A nanobody against a thioesterase domain-containing protein

The starting design is a 126-residue nanobody that sits against its target, a thioesterase domain-containing protein, using all three CDR loops. Every structure and outcome here is computed, with no affinity measurement behind it.

Target sequence: MTEPLDIAALSGVEQLRLGLKGGFVAPIARTVGFDLTEVEEGRVVFEAVPTAAVYNPLGSVHGGWIATVLDSACGCVVHSTLRSGQTYTTLELKTVFHKALSAGTPVRAEGRIVQAGRRAAFAEADLKGLDGRLYATATSTCLVMER

Starting nanobody: EVQLVESGGGLVQPGGSLRLSCAASGFKFYAKSMSWVRQAPGKGLEWIGRIGLVGNTDYNPSLKSLVTISRDNSKNTLYLQMNSLRAEDTATYYCARLWAYLDPETLEFSLEFDYWGQGTTVTVSS

A model of the two together, with the target as the first chain:
Amino acid sequence: MTEPLDIAALSGVEQLRLGLKGGFVAPIARTVGFDLTEVEEGRVVFEAVPTAAVYNPLGSVHGGWIATVLDSACGCVVHSTLRSGQTYTTLELKTVFHKALSAGTPVRAEGRIVQAGRRAAFAEADLKGLDGRLYATATSTCLVMER
Amino acid sequence: EVQLVESGGGLVQPGGSLRLSCAASGFKFYAKSMSWVRQAPGKGLEWIGRIGLVGNTDYNPSLKSLVTISRDNSKNTLYLQMNSLRAEDTATYYCARLWAYLDPETLEFSLEFDYWGQGTTVTVSS
Repeated sequence: MTEPLDIAALSGVEQLRLGLKGGFVAPIARTVGFDLTEVEEGRVVFEAVPTAAVYNPLGSVHGGWIATVLDSACGCVVHSTLRSGQTYTTLELKTVFHKALSAGTPVRAEGRIVQAGRRAAFAEADLKGLDGRLYATATSTCLVMER
Repeated sequence: EVQLVESGGGLVQPGGSLRLSCAASGFKFYAKSMSWVRQAPGKGLEWIGRIGLVGNTDYNPSLKSLVTISRDNSKNTLYLQMNSLRAEDTATYYCARLWAYLDPETLEFSLEFDYWGQGTTVTVSS
């Protein structure tokens, strides 16, 4: 923590493990309120407790918030499979909403790699409560590139 | 206004134990992962560990056997239990909400603080 590290030389999973110290985040995670809490190559978990600030006008958690968290889980799990010198970008995100989510409910978004190819990576994620209740699922396709 | 107020510091003999507390207000404590950091006199900040929303923890490997972080969301309070203290554990201890970033341009890792307290001082001395 106190010494500079050559992040560019680390694999994707090694970079993400540094983020566990404070919850690895893109600035959007700080803005909308979720944290990276578990990292393995091919599997990641984000945690969050949504508040009423992210409600839709009908009184449940906005689908956009849910999609943002699941997009991050899918992208982050692709990140976890990268070699040093690679990067990626999302080409497709599909989210399916299974059950309405209320503010104050702790949730976990688990991302899993489906296939990590040379040029394309495919990921899936689910959003569950601590009791295992399924709120949403997602799939995503990412383009993998050399930096 | 966000406040984090640490307490429980003081003088302790080597081998002793202390439990530090951090009272949080002004934000949704239950919805945030929280961290402990420390700063020995004349030294840089040292990360101790963090606790997630569901109580899962991650610790600095060099301190893992000596510390335990817990939280009580009903009291908006974060705790640090320290055991088998040594003189090198003399420091000011801070609770904090911090973020870890990978700078996309430089690929450098950094820690940034949203909030942190004024700290509580622990002195380990005979």

Numbering runs sequentially along each chain, not by an antibody scheme. CDR1 rests on target Val49, while CDR2 reaches target Leu20, Lys21, Glu47, Ala48 and Leu130. CDR3 lays hydrophobic side chains against target Ile7, Leu18 and Phe24, and forms salt bridges with target Arg30 and Asp35. Each step makes substitutions in the template, meaning the best nanobody so far.

1. Val54 in CDR2 rests against target Leu130. What does Val54 to Phe do? Prediction: affinity rises, and Phe54 enters the template. The ring keeps target Leu130 and adds Glu47, Pro106, Val107 and Arg108, probably filling space that valine leaves open. Elsewhere, binder Ser33 and Leu111 gain backbone hydrogen bonds to the target, while binder Glu112 loses its salt bridge to target Arg30.

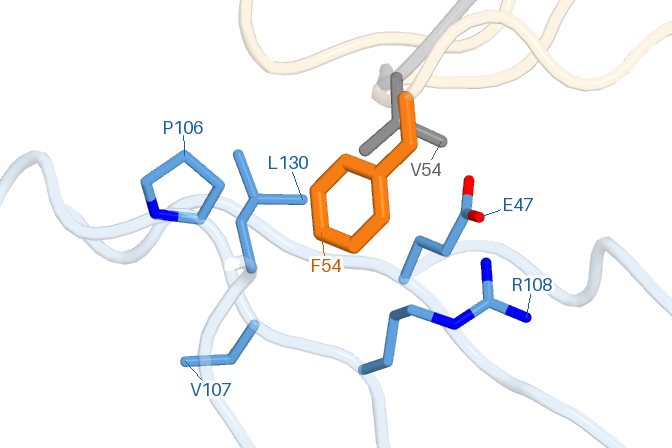
Val54 to Phe, with the old side chain gray, the new one orange, and target Glu47, Pro106, Val107, Arg108 and Leu130 blue. These views use one predicted model apiece and draw its polar contacts as dashes; the text follows the consensus of the predictions, so the two can differ.

2. Leu98 in CDR3 only grazes target Met1, Lys21 and Gly22. How does Leu98 to Arg fare? Prediction: affinity falls sharply, and no reliable pose emerges. Such faint contacts do not explain the loss, though leucine may help shape the loop.

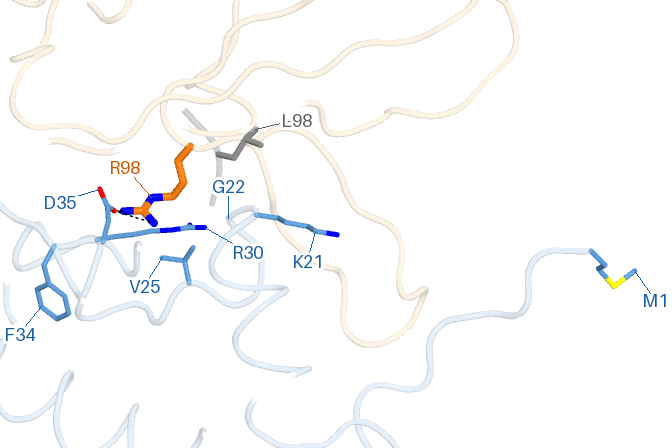
Leu98 to Arg, with target Met1, Lys21, Gly22, Arg30 and Asp35.

3. Phe109 in CDR3 lies against Ile7 and Leu18, both in target helices. What follows from Phe109 to Glu? Prediction: a steep fall in affinity, with no dependable placement of the binder. A carboxylate is probably a poor replacement for an aromatic ring on this hydrophobic patch.

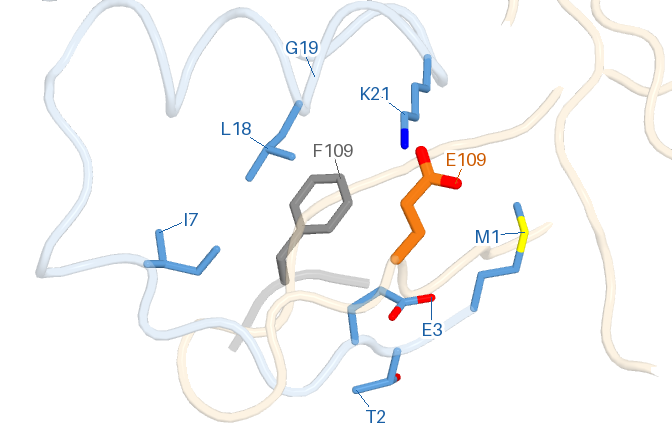
Phe109 to Glu, laid onto the template's pose near target Ile7 and Leu18.

4. In CDR3, Trp99 contacts target Pro27 and Arg30, and Ala100 meets target Gly22 and Phe24. What if Trp99 to Asp comes with Ala100 to Leu? Prediction: affinity falls a long way, and the binding pose is uncertain. Losing the broad indole surface or crowding the target with leucine could each be responsible.

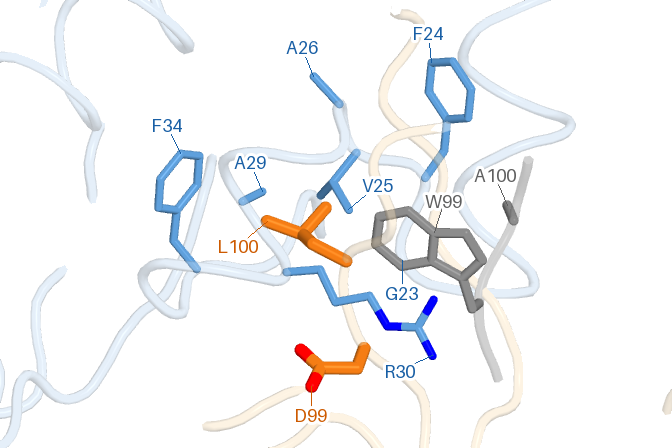
Trp99 to Asp and Ala100 to Leu, laid onto the template's pose near target Phe24, Val25 and Arg30.

5. Lys32 in CDR1 brushes target Asp35. Leu53 in CDR2 sits on target strand residues Glu47 and Ala48, its backbone hydrogen-bonding to the glutamate. Where do Lys32 to Tyr and Leu53 to Arg lead? Prediction: affinity falls heavily, leaving no trustworthy pose. Arginine may disrupt packing on the strand, but the tyrosine's share cannot be separated.

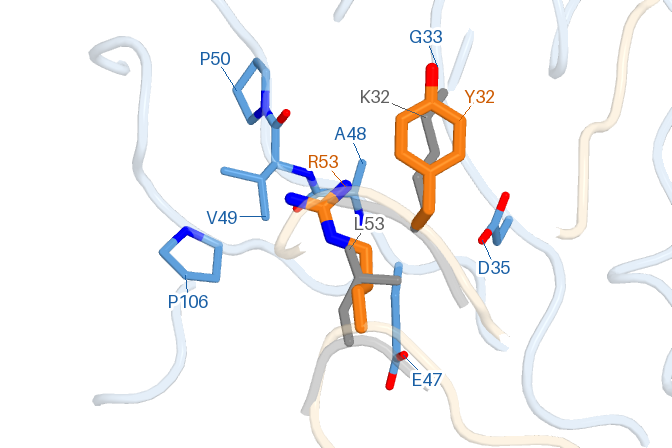
Lys32 to Tyr and Leu53 to Arg, laid onto the template's pose near target Asp35, Glu47 and Ala48.

6. Binder Leu98 still skims the target, while Leu111 in CDR3 touches target Met1 and Lys21 and shares a backbone hydrogen bond with the methionine. What about Leu98 to Glu with Leu111 to Asn? Prediction: a large fall in affinity, without a settled pose. Making both leucines polar may remove hydrophobic support for CDR3, although neither substitution is isolated.

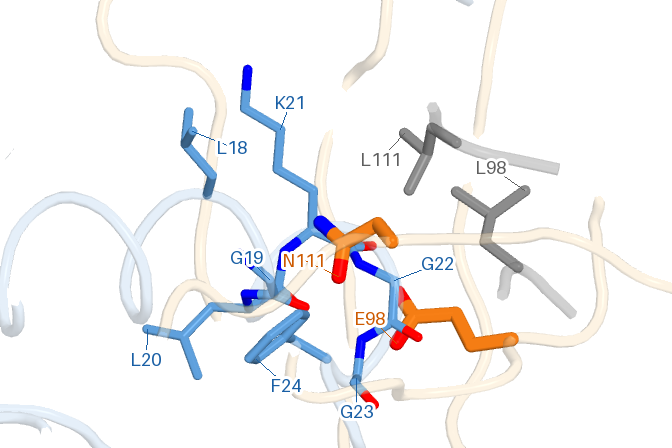
Leu98 to Glu and Leu111 to Asn, laid onto the template's pose near target Leu20, Lys21 and Gly22.

7. Pro104 in CDR3 has no lasting target contact in the template. What comes of Pro104 to Leu? Prediction: affinity rises, so Leu104 is carried forward. It meets target His79, and its backbone hydrogen-bonds to target Arg147. Binder Ala100 gains a backbone bond with target Val25, while binder Leu111 loses its bond with target Met1. Longer reach and a freer backbone may both help the loop settle.

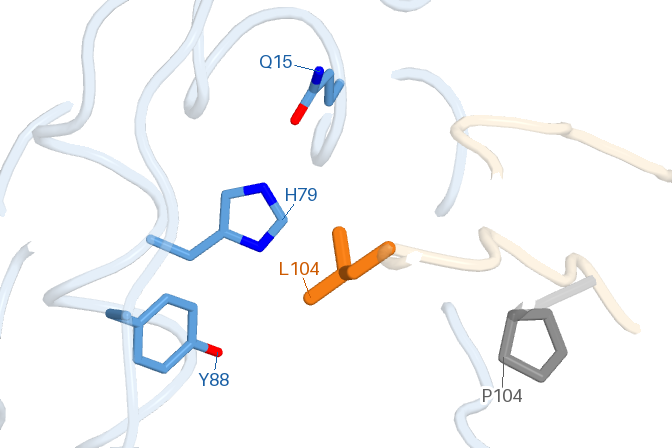
Pro104 to Leu, with the earlier binder laid onto the new pose near target Gln15, His79 and Tyr88.

8. Binder Trp99 now lies against target Val25, Ala29 and Arg30, and binder Leu104 engages target His79 and Arg147. How do Trp99 to Tyr and Leu104 to Gly compare? Prediction: affinity falls far below the template's, and the binder cannot be placed reliably. Both substitutions shrink side chains, so lost packing is a plausible cause at either site.

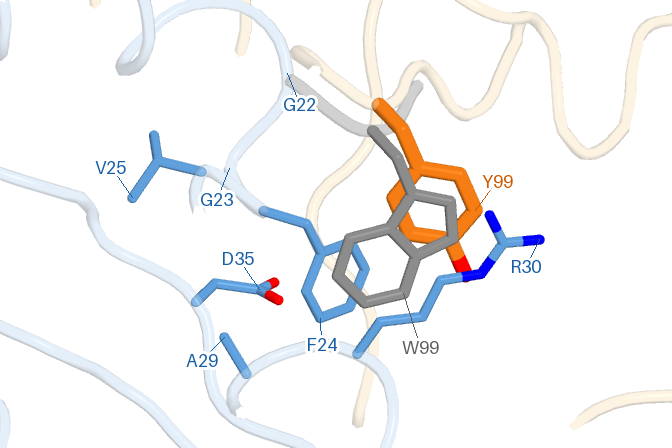
Trp99 to Tyr, with target Phe24, Val25, Ala29 and Arg30.

9. Asn56 in CDR2 hardly reaches target Thr37, Glu38 and Glu47. What is the effect of Asn56 to Tyr? Prediction: affinity falls. Tyrosine does settle against target Thr37 and Glu38, so the contacts alone do not explain the result. Perhaps this polar, acidic surface is costly to cover with a ring.

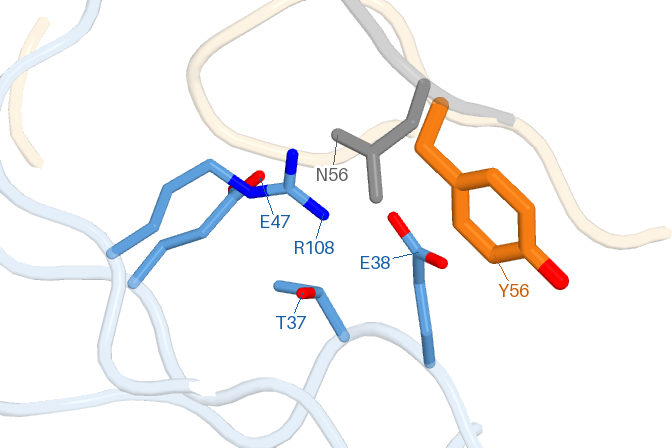
Asn56 to Tyr, with target Thr37, Glu38, Glu47 and Arg108.

10. Binder Ala100 touches target Gly19 and Gly22 and shares backbone hydrogen bonds with target Gly22 and Val25. Asp114 in CDR3 forms a salt bridge with target Arg30. What happens with Ala100 to Gln and Asp114 to Ala? Prediction: affinity falls steeply. Glutamine hydrogen-bonds to the backbone of target Leu18 and Gly22, but the salt bridge disappears, and binder Ser35 and Leu111 lose contacts with target Lys21. Added bulk, lost charge or both may outweigh the new bonds.

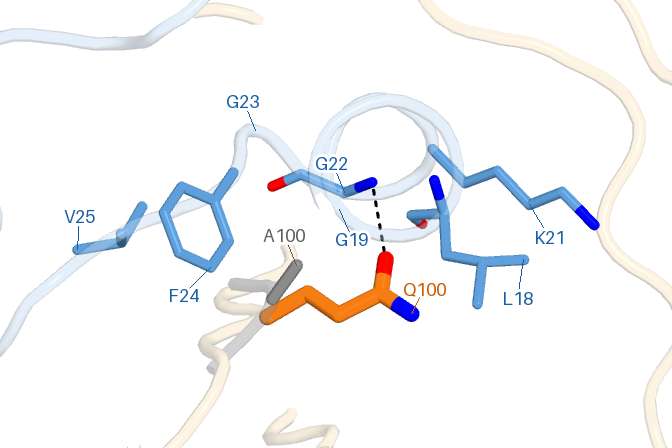
Ala100 to Gln, with target Leu18, Gly19, Gly22 and Val25.

11. Binder Phe54 sits among target Glu47, Pro106, Val107, Arg108 and Leu130. What does an added hydroxyl, Phe54 to Tyr, bring? Prediction: a sharp fall in affinity, and no convincing pose. The site may have no room for the hydroxyl, or may bury it without a hydrogen-bond partner.

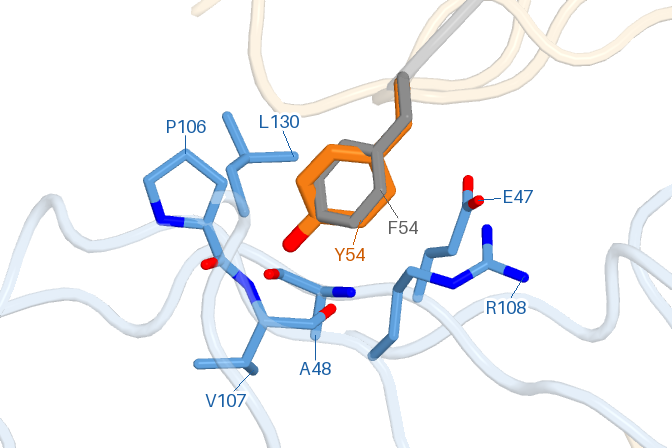
Phe54 to Tyr, laid onto the template's pose near target Glu47, Pro106, Arg108 and Leu130.

12. Binder Ala100 remains against target Gly19 and Gly22. How does Ala100 to Phe do on its own? Prediction: affinity falls greatly. The ring contacts target Lys21 and Gly22, but this position's backbone bonds vanish, as do the contacts of binder Ser35 and Leu111 with that lysine. Those last losses echo step 10, suggesting that bulk here pries the surfaces apart.

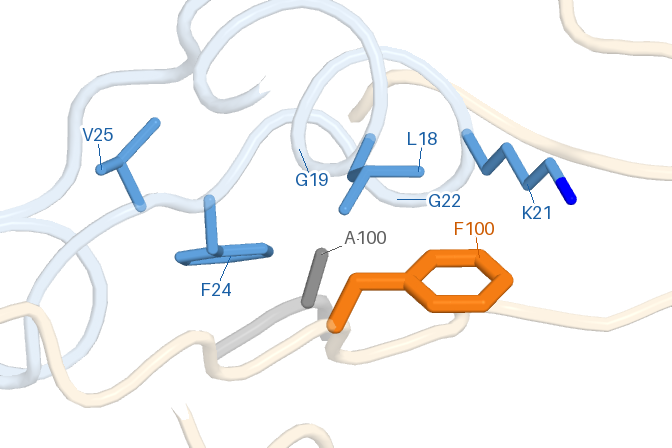
Ala100 to Phe, with target Gly19, Lys21, Gly22 and Val25.

13. The target neighbors of binder Phe54 include acidic Glu47, basic Arg108 and nonpolar Leu130. Which way does Phe54 to Arg go? Prediction: affinity falls by a wide margin, with the pose unresolved. Arginine probably cannot reproduce the ring's packing, and target Arg108 may repel it.

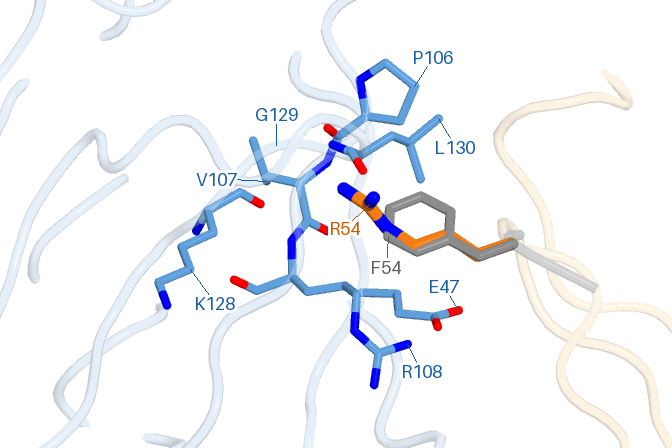
Phe54 to Arg, laid onto the template's pose near target Glu47, Arg108, Lys128 and Leu130.

14. Binder Lys32 lightly touches target Asp35, and Gly52 in CDR2 just reaches target Glu47. What results from Lys32 to Tyr with Gly52 to Arg? Prediction: affinity falls severely, and no clear binding arrangement appears. Arginine may not fit where glycine sits, but Tyr32, shared with step 5, could account for both results.

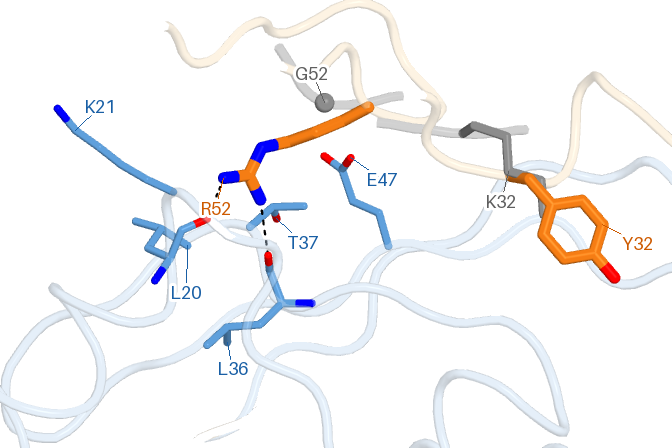
Lys32 to Tyr and Gly52 to Arg, with target Leu20, Lys21, Thr37 and Glu47.

15. Tyr101 in CDR3 hydrogen-bonds to target Arg30. What does Tyr101 to Ser change? Prediction: affinity probably falls, and the template keeps tyrosine. Serine touches target Phe24 instead, and binder Ala100 loses its backbone bond with target Val25. Gains elsewhere, including a hydrogen bond from binder Asn56 to target Glu38, may not compensate.

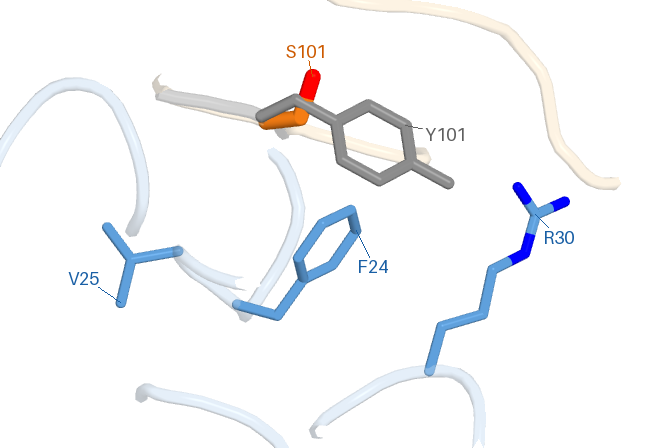
Tyr101 to Ser, with target Phe24, Val25 and Arg30.

16. Binder Asn56 sits at the fringe of target Thr37, Glu38 and Glu47, while binder Asp114 pairs with target Arg30. How do Asn56 to Lys and Asp114 to Glu fare together? Prediction: affinity rises, and both join the template. Lys56 lies against target Glu38, whereas Glu114 only grazes target Arg30, and binder Ala100 loses its backbone bond with target Val25. A positive charge beside the acidic strand may help, but neither substitution can be credited alone.

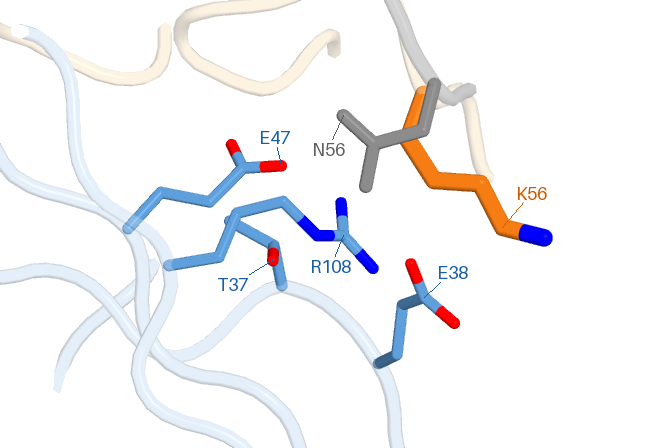
Asn56 to Lys, with target Thr37, Glu38, Glu47 and Arg108.

The best design in the series carries Val54 to Phe, Asn56 to Lys, Pro104 to Leu and Asp114 to Glu. Its predicted affinity is far above the starting design's, and its interface is modelled with confidence.

Final nanobody: EVQLVESGGGLVQPGGSLRLSCAASGFKFYAKSMSWVRQAPGKGLEWIGRIGLFGKTDYNPSLKSLVTISRDNSKNTLYLQMNSLRAEDTATYYCARLWAYLDLETLEFSLEFEYWGQGTTVTVSS

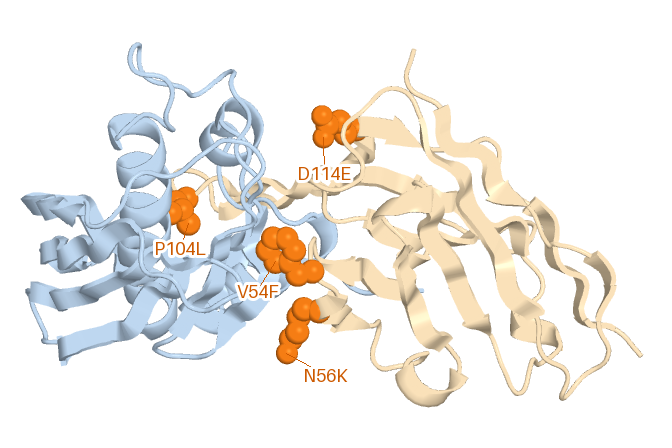
The whole final complex, with the target pale blue, the binder pale orange and the side chains that differ from the start as orange spheres.

What, then, does this target want from a binder? The predictions favor well-fitted hydrophobic side chains: Phe54 beside target Pro106 and Leu130, Leu104 on target His79, and Phe109 on target Ile7 and Leu18. They also favor small Ala100 against the target's glycines, leucine at binder position 98 and, less certainly, tyrosine at 101. Support for binder Leu53, Lys56, Trp99, Leu111 and an acidic residue at 114 comes only from paired substitutions. Binder Arg50 and Arg97 make polar contacts with target Leu20 and Asp35, respectively, but remain untested.

The predictions disfavor arginine at binder position 98, glutamate at 109, bulk at 100, tyrosine at 56, and a hydroxyl or positive charge at 54. Added size appears to pay only where the side chain suits both the space and the chemistry of the target surface.